The target is a HAD family hydrolase from Burkholderiaceae.

Target sequence: MSIKGILFDAYGTLCDIRDKRRPFAKLVQASPDRQRARDLVMTRPFDLREAAREFDVDGVDLDVLEDDLAAELASIELFEEVSEVLKHLRAGGLRLGVVSNLAQPYAEPLLRLLPFDLDAYAWSFSVGSLKPDSAIFTAALDMLDLSPDEILMVGDTFDADYEGARKSGMHALHLDREGVSERPVPTIMTLRKLTDYAPG

Starting antibody Fv, with heavy (HC) and light (LC) chains each numbered sequentially: VH: QVQLQESGPGLVKPSQTLSLTCSFSGFSLSINSPDFGWIRQPSGKGLEWLAYIDADDNTLYNPSLKSRLTISKDTSKNQVSLKITSVTAADTAVYFCARLRVTGIGYWGQGTLVTVSS VL: DIQMTQSTSSLSASVGDRVTITCRASQRIDDYLAWYQQKPGKAVKLLIYYASRLQSGVPSRFSGSGSGTDYTLTISSLQQEDFATYFCQQNFSNQRTFGQGTKLEIK

Predicted starting complex, target first:
Amino acid sequence: MSIKGILFDAYGTLCDIRDKRRPFAKLVQASPDRQRARDLVMTRPFDLREAAREFDVDGVDLDVLEDDLAAELASIELFEEVSEVLKHLRAGGLRLGVVSNLAQPYAEPLLRLLPFDLDAYAWSFSVGSLKPDSAIFTAALDMLDLSPDEILMVGDTFDADYEGARKSGMHALHLDREGVSERPVPTIMTLRKLTDYAPG
Amino acid sequence: QVQLQESGPGLVKPSQTLSLTCSFSGFSLSINSPDFGWIRQPSGKGLEWLAYIDADDNTLYNPSLKSRLTISKDTSKNQVSLKITSVTAADTAVYFCARLRVTGIGYWGQGTLVTVSS
Amino acid sequence: DIQMTQSTSSLSASVGDRVTITCRASQRIDDYLAWYQQKPGKAVKLLIYYASRLQSGVPSRFSGSGSGTDYTLTISSLQQEDFATYFCQQNFSNQRTFGQGTKLEIK
């Protein structure tokens, strides 16, 4: 089968947070039931204050965490090759999408940075499921209207992205921008190499 | 159109250093920086990879050749080079330059024969 | 490292025959397999990449199939120009090892 679409992870793959303050992680750590907070923070469409209420968080200054969130969101940038690569792949007739484990406030900043609207966005907070679970990949497949064997998943988290996609019947390629991975799988250090999958 | 052409000494005496150069052209696509490699084939035998070099000059060498190999790239001259030290008759082969893709070797040079003989 | 085995070193066939050539990897390679054609005095040519994708300019009588560890190159109707040696190569690991080759000869 021919590759007709590419799914990307978001943070670490398409974009990076330049000023990491980790406000949702701080909220989860301050939660009375950390495991429940960890399970829900990326599977429900919470903003910061909604999450704090749901997790029964006490003893943190939510105004400080909101300032931390605003600083993080303002610092989000695409990796340098991303815009050019996405344009090239779209020009080659490929359908493009995102599959991401993230808290809701992080989706819109990425959308504003993309050079054009992609064909699919499977957000964990919207689907209610995390990579590597099949439900989030199924949602992306449905949005792209492609079969699993026509899709290449690219991401920087081995278990969630590479193995998750393979278990869902998709093709996979591991991204390691720092070149530190010793995993015995196909690995690239930059999205520029995706042109090897484009027609022509 | 990508083109690769090997040049080498033809004949090398045992214990000397074999030096090969590959001239490349046609990789002007601004988005896709090429990776290069060297492969050899002894007469009547199969293909053996030797060395790879990526766009960031990270290198990989075939461990069976025990660090006798050096690959380098000079983008200002559009050249990739391979050196093999302390050659023996076992190094007699056709040597190919290659442009690598994640999914395979997209382009091969025509190959250059190197004979190691006293 | 990943070893690639082409169990058949030589095949004899006639023009018009359907030919299959097999390749086995020592571990899973997730469809990262390429097929090459080599003729005496000519540059090596990529035929198939990513197990089943036909390289541009390669005749449609060539096809690739397989998954996991077992892969096959098929020539649906053999032509005179197809008599050559065929190599598989894994591109799953960074060492990119080759099979030993299968020579296709005129019967």
């Amino acid at each position: 089968m021919s590759i007709k679409g590419i799914l990307f992870d978001a943070y670490g793959t398409l974009c990076d947070i330049r000023d990491k303050r980790r406000p949702f992680a701080k909220l989860v750590q301050a939660s009375p039931d950390r495991q429940r907070a960890r399970d829900l923070v990326m599977t429900r469409p919470f903003d910061l204050r909604e999450a704090a209420r749901e997790f029964d968080v006490d003893g943190v200054d939510l105004d400080v965490l909101e300032d931390d969130l605003a600083a993080e969101l303002a610092s989000i940038e695409l990796f340098e090759e991303v815009s050019e690569v996405l344009k090239h792949l779209r020009a080659g007739g490929l359908r493009l999408g995102v599959v991401s484990n993230l808290a809701q406030p992080y989706a819109e900043p990425l959308l504003r940075l993309l050079p054009f609207d992609l064909d699919a966005y499977a957000w964990s907070f919207s689907v209610g499921s995390l990579k590597p679970d099949s439900a989030i990949f199924t949602a992306a497949l449905d949005m792209l209207d492609l079969s699993p064997d026509e899709i290449l998943m690219v991401g920087d988290t081995f278990d969630a992205d590479y193995e998750g996609a393979r278990k869902s019947g998709m093709h996979a390629l591991h991204l390691d921008r720092e070149g530190v991975s010793e995993r015995p799988v196909p690995t690239i250090m930059t999205l520029r190499k995706l042109t090897d999958y484009a027609p022509g | 159109q990508v083109q690769l052409q090997e040049s080498g000494p033809g004949l090398v005496k045992p214990s000397q250093t074999l030096s090969l150069t590959c001239s490349f052209s046609g990789f002007s696509l601004s988005i896709n920086s090429p990776d290069f490699g060297w492969i050899r084939q002894p007469s009547g035998k199969g293909l053996e990879w030797l060395a790879y070099i990526d766009a960031d000059d990270n290198t990989l060498y075939n461990p069976s050749l025990k660090s006798r190999l050096t690959i380098s790239k000079d983008t200002s001259k559009n050249q990739v080079s391979l050196k093999i030290t302390s050659v023996t008759a076992a190094d007699t082969a056709v040597y190919f330059c290659a442009r690598l893709r994640v999914t395979g070797i997209g382009y091969w040079g025509q190959g250059t024969l190197v004979t190691v003989s006293s | 490292d990943i070893q690639m085995t082409q169990s058949t070193s030589s095949l004899s066939a006639s023009v018009g025959d359907r030919v299959t050539i097999t390749c086995r990897a020592s571990q899973r390679i997730d469809d990262y397999l390429a097929w090459y054609q080599q003729k005496p005095g000519k540059a090596v040519k990529l035929l198939i990449y990513y197990a089943s994708r036909l390289q541009s300019g390669v005749p449609s009588r060539f096809s690739g199939s397989g998954s996991g560890t077992d892969y096959t190159l098929t020539i649906s109707s053999l032509q005179q120009e197809d008599f050559a040696t065929y190599f598989c190569q894994q591109n799953f690991s960074n060492q990119r090892t080759f099979g030993q080759g299968t020579k296709l000869e005129i019967k």

Nothing here has been tested at the bench: all structures and effects on binding are a model's predictions.

## Design 1

The first replacements are HC S33D + LC Y50R + LC F92R. In the starting template, HC S33 makes a backbone hydrogen bond to target K193, LC Y50 contacts target H171 and Y197, and LC F92 lies against target P184, V185 and P186.

The combination is predicted to diminish binding sharply. No reliable pose emerges, so the new contacts are unknown. Arginine may suit the largely nonpolar patches poorly, but no single replacement can be blamed.

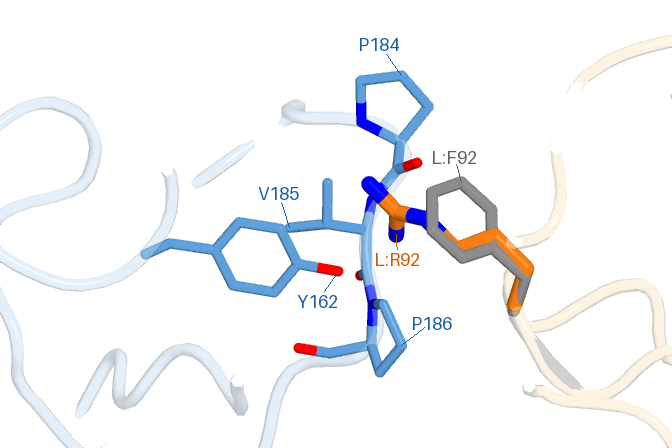
LC F92R laid onto the template's pose near target P184, V185 and P186, with the old side chain gray, the new one orange and target residues blue. Here and below, any dashes link polar atoms that lie close in one sampled model; a bond that most other predictions lack is treated as absent in the text.

## Design 2

This design is HC N32H + HC R101Q + LC R53N. HC N32 hydrogen-bonds to target T195 and D196, HC R101 rests on target D196 and bonds to its backbone, and LC R53 only grazes the target's N-terminus and Y197.

A boost in binding is predicted, and this becomes the template. HC H32 bonds to and packs against target T195, HC Q101 stays on target D196, and HC R99 gains a salt bridge to that aspartate. LC N53 hydrogen-bonds to target H171 and the backbones of M1 and D149. Its short amide may fit there better than arginine, though the three effects cannot be separated.

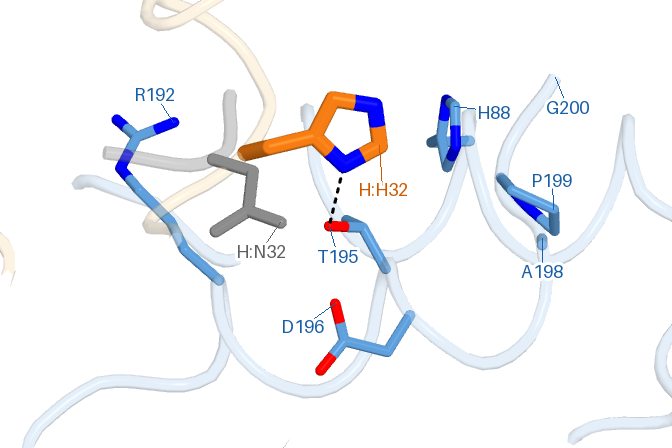
HC N32H near target R192, T195 and D196.

## Design 3

Next comes HC I31W + HC L100N + HC V102Q. HC I31 touches target H88, HC L100 skims target D196, and HC V102 meets target L173 while its backbone bonds to D196.

These replacements are predicted to diminish binding. HC W31 spreads over target E84, V85, H88 and T195, HC N100 has no lasting contact, and HC Q102 keeps the backbone bond and meets target Y197. HC S30 and S33 lose contact with target R192, so the bulky indole may disturb its loop, although either partner replacement could be responsible.

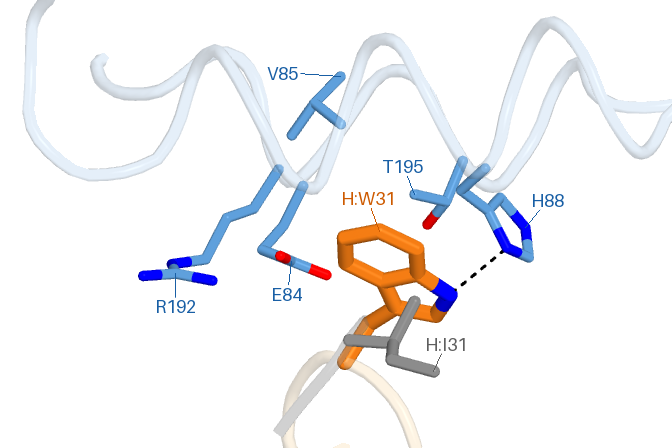
HC I31W near target E84, V85, H88 and T195.

## Design 4

HC I31P alone replaces the CDR-H1 isoleucine that leans on target H88. Predicted binding diminishes greatly.

The proline finds no steady contact, HC H32 shifts from target T195 to R192, and HC S30 loses its backbone bond to target R192. Proline's constrained backbone probably reshapes the loop.

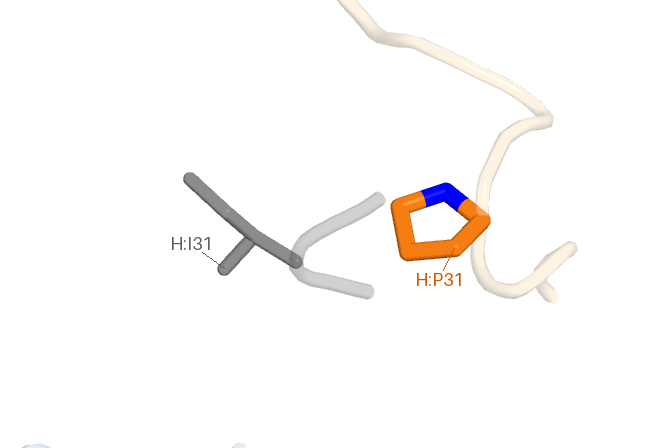
HC I31P, with the old binder laid onto the new pose and no target residue near enough to draw.

## Design 5

Here the replacements are HC D35W + LC D30W + LC Y32I. HC D35 forms a salt bridge with target K193, LC D30 hydrogen-bonds to target Y162 and R166, and LC Y32 bonds to the target's A172 backbone and covers P186.

Binding is predicted to diminish steeply. The antibody cannot be placed with confidence, but exchanging two carboxylates for large rings beside basic target residues is a plausible cause.

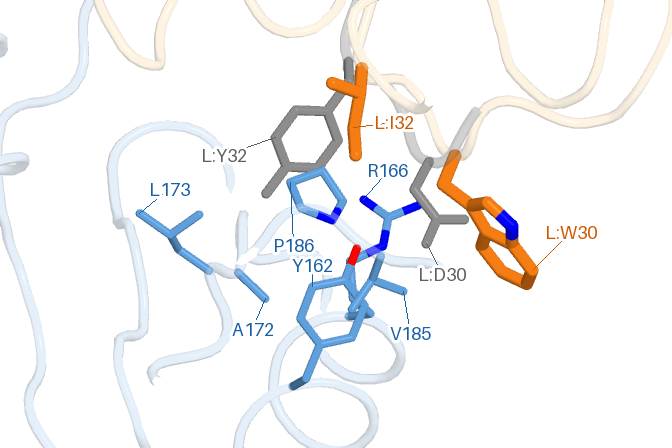
LC D30W + LC Y32I laid onto the template's pose near target Y162, R166, A172 and P186.

## Design 6

HC I31E + LC D31Q + LC F92G alters three loops. HC I31 sits on target H88, LC D31 pairs with target R166, and LC F92 covers target P184 to P186.

The set is predicted to diminish binding severely, and it yields no dependable pose. Removing two hydrophobic side chains and a salt bridge may leave too little to hold the complex.

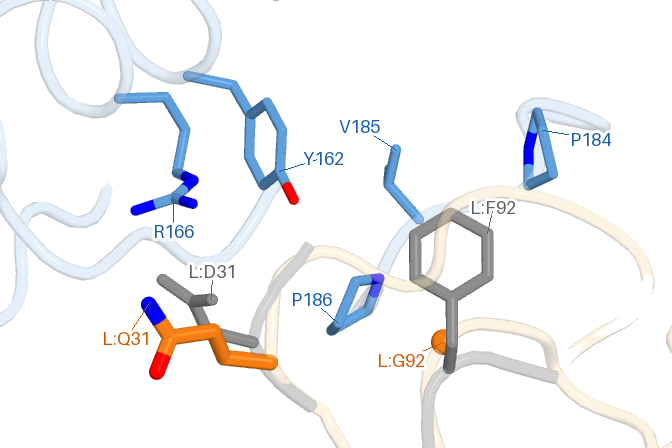
LC F92G + LC D31Q near target R166, P184, V185 and P186.

## Design 7

HC H32S + HC Q101K changes the histidine bonded to target T195 and the glutamine resting on target D196. The pair is predicted to boost binding and is carried into the template.

HC S32 only brushes target R192 and T195, while HC K101 still lies against target D196. The contacts do not explain the gain. A positive charge near that aspartate may help, although the lysine forms no modelled salt bridge.

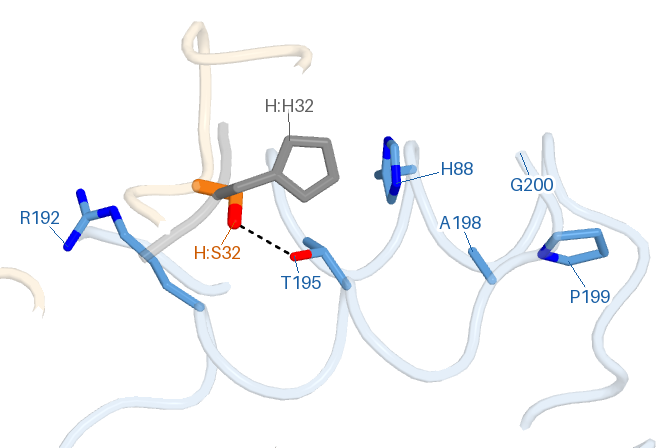
HC H32S near target H88, R192 and T195.

## Design 8

HC I31P is tried on the new template, where the isoleucine touches target E84, H88 and T195. It is predicted to diminish binding.

Proline keeps those contacts and adds a backbone hydrogen bond to target R192, so the contacts leave the loss unexplained. Two unfavorable results suggest that this loop tolerates a rigid proline poorly at this position.

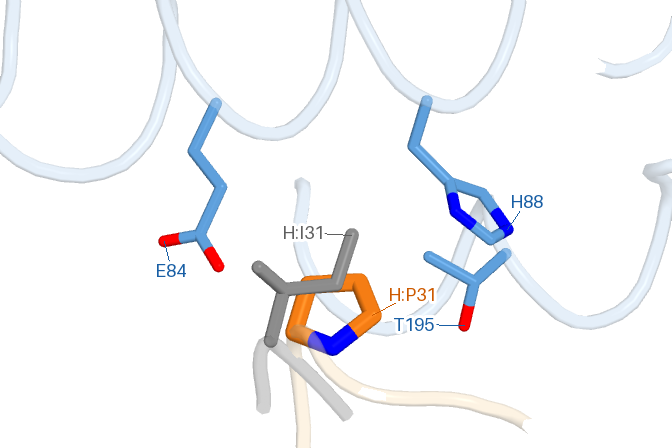
HC I31P near target E84, H88 and T195.

## Design 9

LC D31N turns the CDR-L1 aspartate that pairs with target R166 into an amide. The model predicts greatly diminished binding.

LC N31 loses the salt bridge and merely skims target H171, while LC Y50 comes off target Y197. Since asparagine is nearly the size of aspartate, the missing charge is the likely cause.

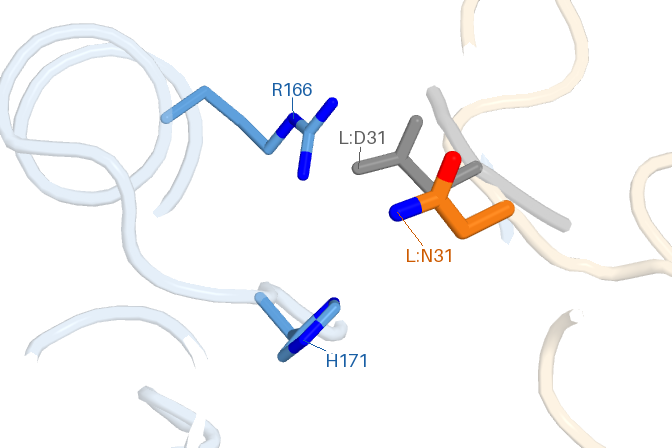
LC D31N near target R166 and H171.

## Design 10

HC S33P replaces a serine that, in this template, scarcely reaches target K193. Predicted binding is essentially unchanged, and the template stays.

Proline's contact is just as faint, and LC D31 picks up packing against target H171. The side chain at HC 33 seems to contribute little.

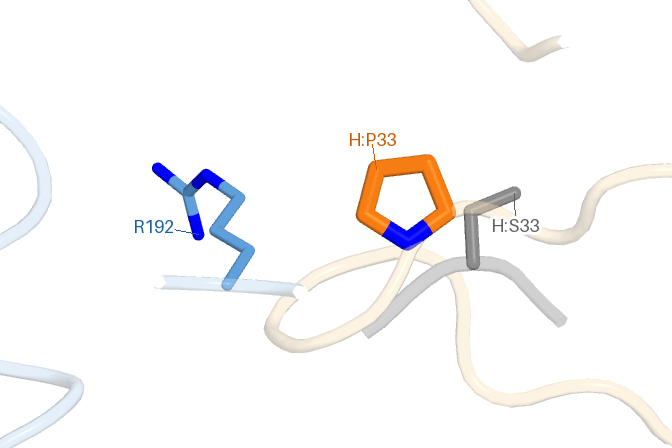
HC S33P near target R192.

## Design 11

LC Y50V shrinks the CDR-L2 residue lying against target H171 and Y197. This replacement is predicted to boost binding and joins the template.

Valine keeps both contacts. LC D31 now hydrogen-bonds to and packs against target H171, and HC S32 settles on target R192. The smaller side chain may let neighboring residues approach the target more closely.

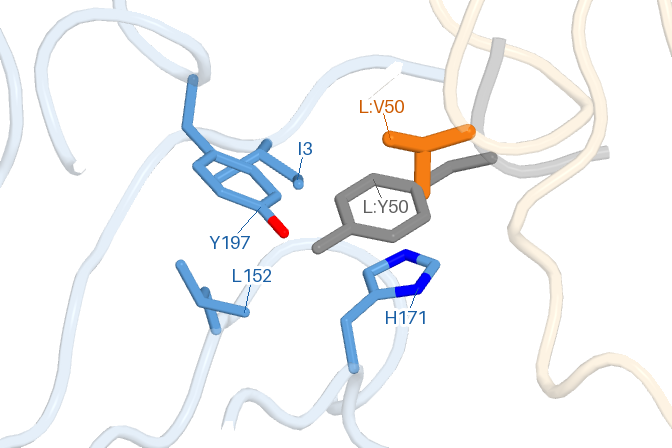
LC Y50V near target I3, L152, H171 and Y197.

## Design 12

HC S33D, now on its own, replaces a serine whose backbone bonds to target K193. Binding is predicted to hold about steady, so the template keeps serine.

Aspartate makes the same bond, as fits a contact that needs no particular side chain. This points to the LC arginines as the likelier trouble in design 1, although the template differs.

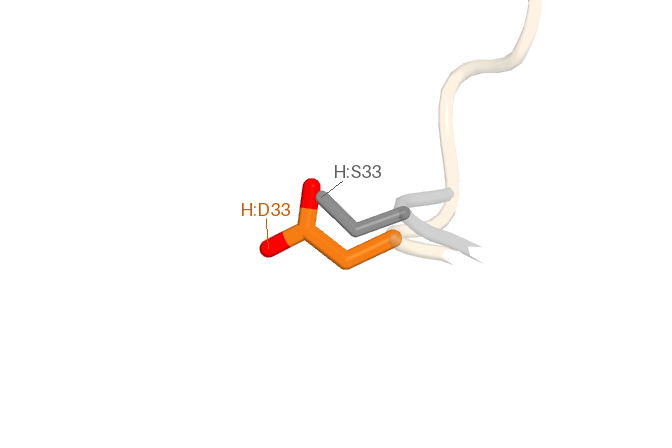
HC S33D, with no target residue near enough to draw.

## Design 13

This design combines LC D30Q + LC N53F. LC D30 has a hydrogen bond to target Y162 and a salt bridge to R166, while LC N53 touches target S2 and bonds to the I3 backbone.

Together they are predicted to diminish binding sharply. Without a trustworthy pose, the lost charge and the lost amide both remain possible explanations.

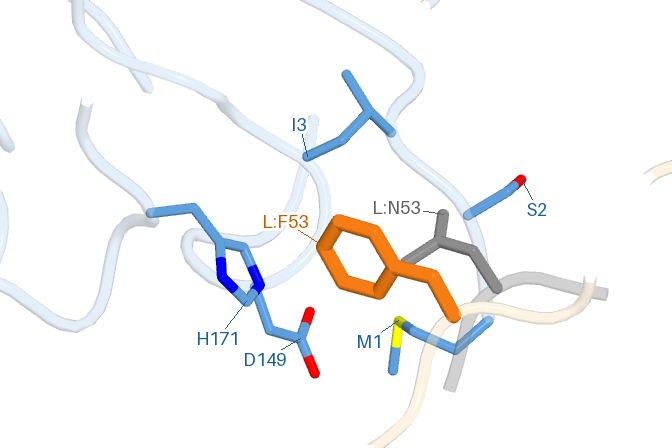
LC N53F near target M1, S2, I3 and H171.

## Design 14

The replacements are LC Y32M + LC V50L + LC N53K. LC Y32 hydrogen-bonds to target A172 and Y197 and covers P186, LC V50 meets target H171 and Y197, and LC N53 holds target S2 and I3.

Diminished binding is predicted. LC M32 retains only target P186, LC L50 touches target I3 and H171, and LC K53 gains a salt bridge to target D149. That gain may be outweighed by losing the tyrosine's hydrogen bonds, the LC D30 bridge to target R166 and the LC D31 contacts with target H171.

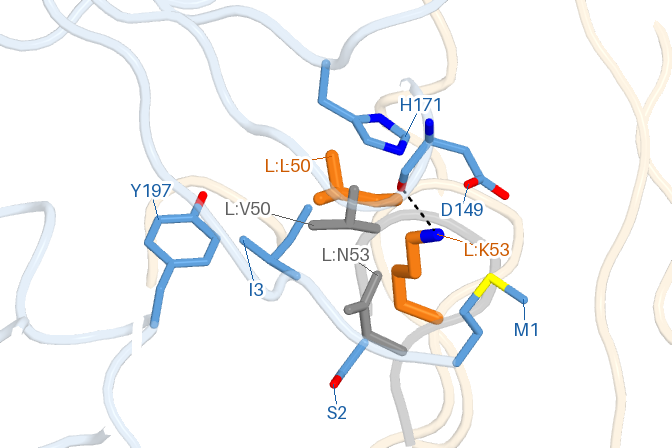
LC N53K + LC V50L near target I3, D149, H171 and Y197.

## Design 15

HC S32R + LC Y49A + LC N53T includes a framework position, LC Y49, which grazes target Y197 and A198. HC S32 rests on target R192, and LC N53 bonds to the target's I3 backbone.

Predicted binding diminishes by a wide margin. HC R32 lies close to target R192, where like charges probably repel. LC T53 lacks the backbone bond, and LC A49 has no stable contact. LC Y32 and V50 also stop packing against target Y197, so the framework tyrosine may support that patch.

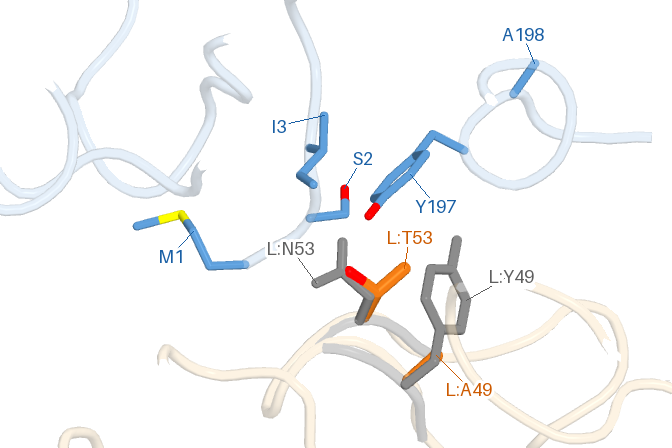
LC N53T + LC Y49A near target S2, I3, Y197 and A198.

## Design 16

LC D30N + LC N53F replaces the aspartate engaging target Y162 and R166 and the asparagine beside target S2 and I3. The pair is predicted to diminish binding greatly.

The pose shifts: LC N30 moves to target P184 and V185, and LC F53 lies among target I3, L152 and H171. HC D35 and R99 lose their salt bridges to target K193 and D196. That rearrangement is probably costly, and either replacement could drive it.

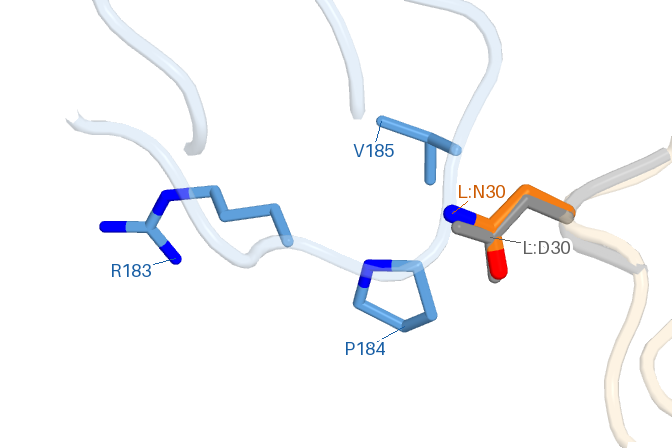
LC D30N near target R183, P184 and V185, with the old binder laid onto the new pose.

## Design 17

LC D30A + LC V50H + LC N53I changes the residues that contact, respectively, target Y162 and R166, H171 and Y197, and S2 and I3. Binding is predicted to diminish steeply.

LC A30 hardly reaches the target, LC H50 hydrogen-bonds to target Y197, and LC I53 packs against target S2, I3 and H171 without a hydrogen bond. LC R28 also loses its salt bridge to target E163. The new contacts seem unable to make up for the lost polar pairings.

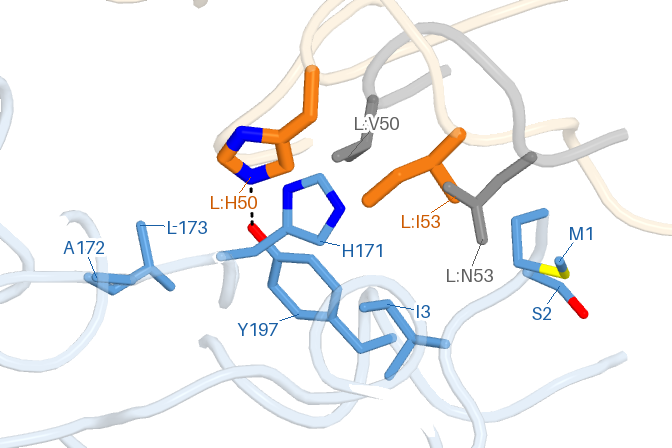
LC N53I + LC V50H near target S2, I3, H171 and Y197.

## What the predictions favor

The best overall is design 11, carrying HC N32S + HC R101K + LC Y50V + LC R53N. It is predicted to boost binding greatly over the start, with a confidently modelled interface.

Final sequence: VH: QVQLQESGPGLVKPSQTLSLTCSFSGFSLSISSPDFGWIRQPSGKGLEWLAYIDADDNTLYNPSLKSRLTISKDTSKNQVSLKITSVTAADTAVYFCARLKVTGIGYWGQGTLVTVSS VL: DIQMTQSTSSLSASVGDRVTITCRASQRIDDYLAWYQQKPGKAVKLLIYVASNLQSGVPSRFSGSGSGTDYTLTISSLQQEDFATYFCQQNFSNQRTFGQGTKLEIK

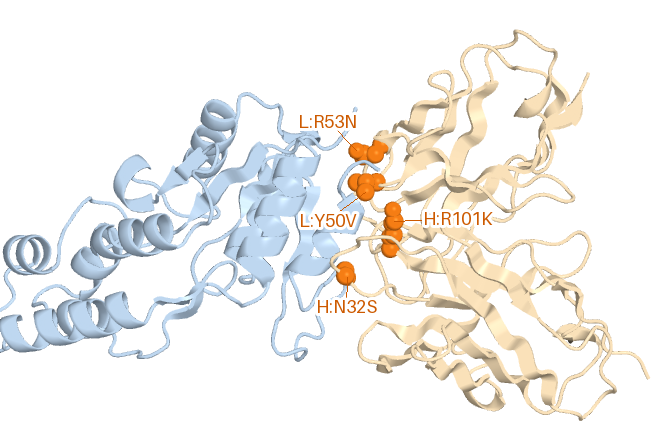
The whole final complex, with the target pale blue, the binder pale orange and side chains that differ from the start as orange spheres.

The predictions favor acidic side chains facing target R166. The evidence is clearest for LC D31, replaced on its own. Every design that replaces LC D30 also fares far worse, though always with other changes. Further salt bridges join LC R28 to target E163, HC D35 to target K193, and HC R99 to target D196, with HC K101 alongside.

Against target H171 and Y197, compact valine is favored over tyrosine at LC 50. Combined replacements suggest, less firmly, keeping a hydrogen-bonding aromatic at LC Y32, an aromatic at LC F92 over target P184 to P186, and a short amide at LC N53 by the target's N-terminus. HC I31 supplies hydrophobic packing around target V85 and H88, HC V102 and T103 rest on target Y197, and HC 33 accepts serine, proline or aspartate.

The predictions argue against proline at HC 31 and against neutralizing LC D30 or D31. More tentatively, they disfavor arginine at HC 32 beside target R192 and hydrophobic residues at LC 53.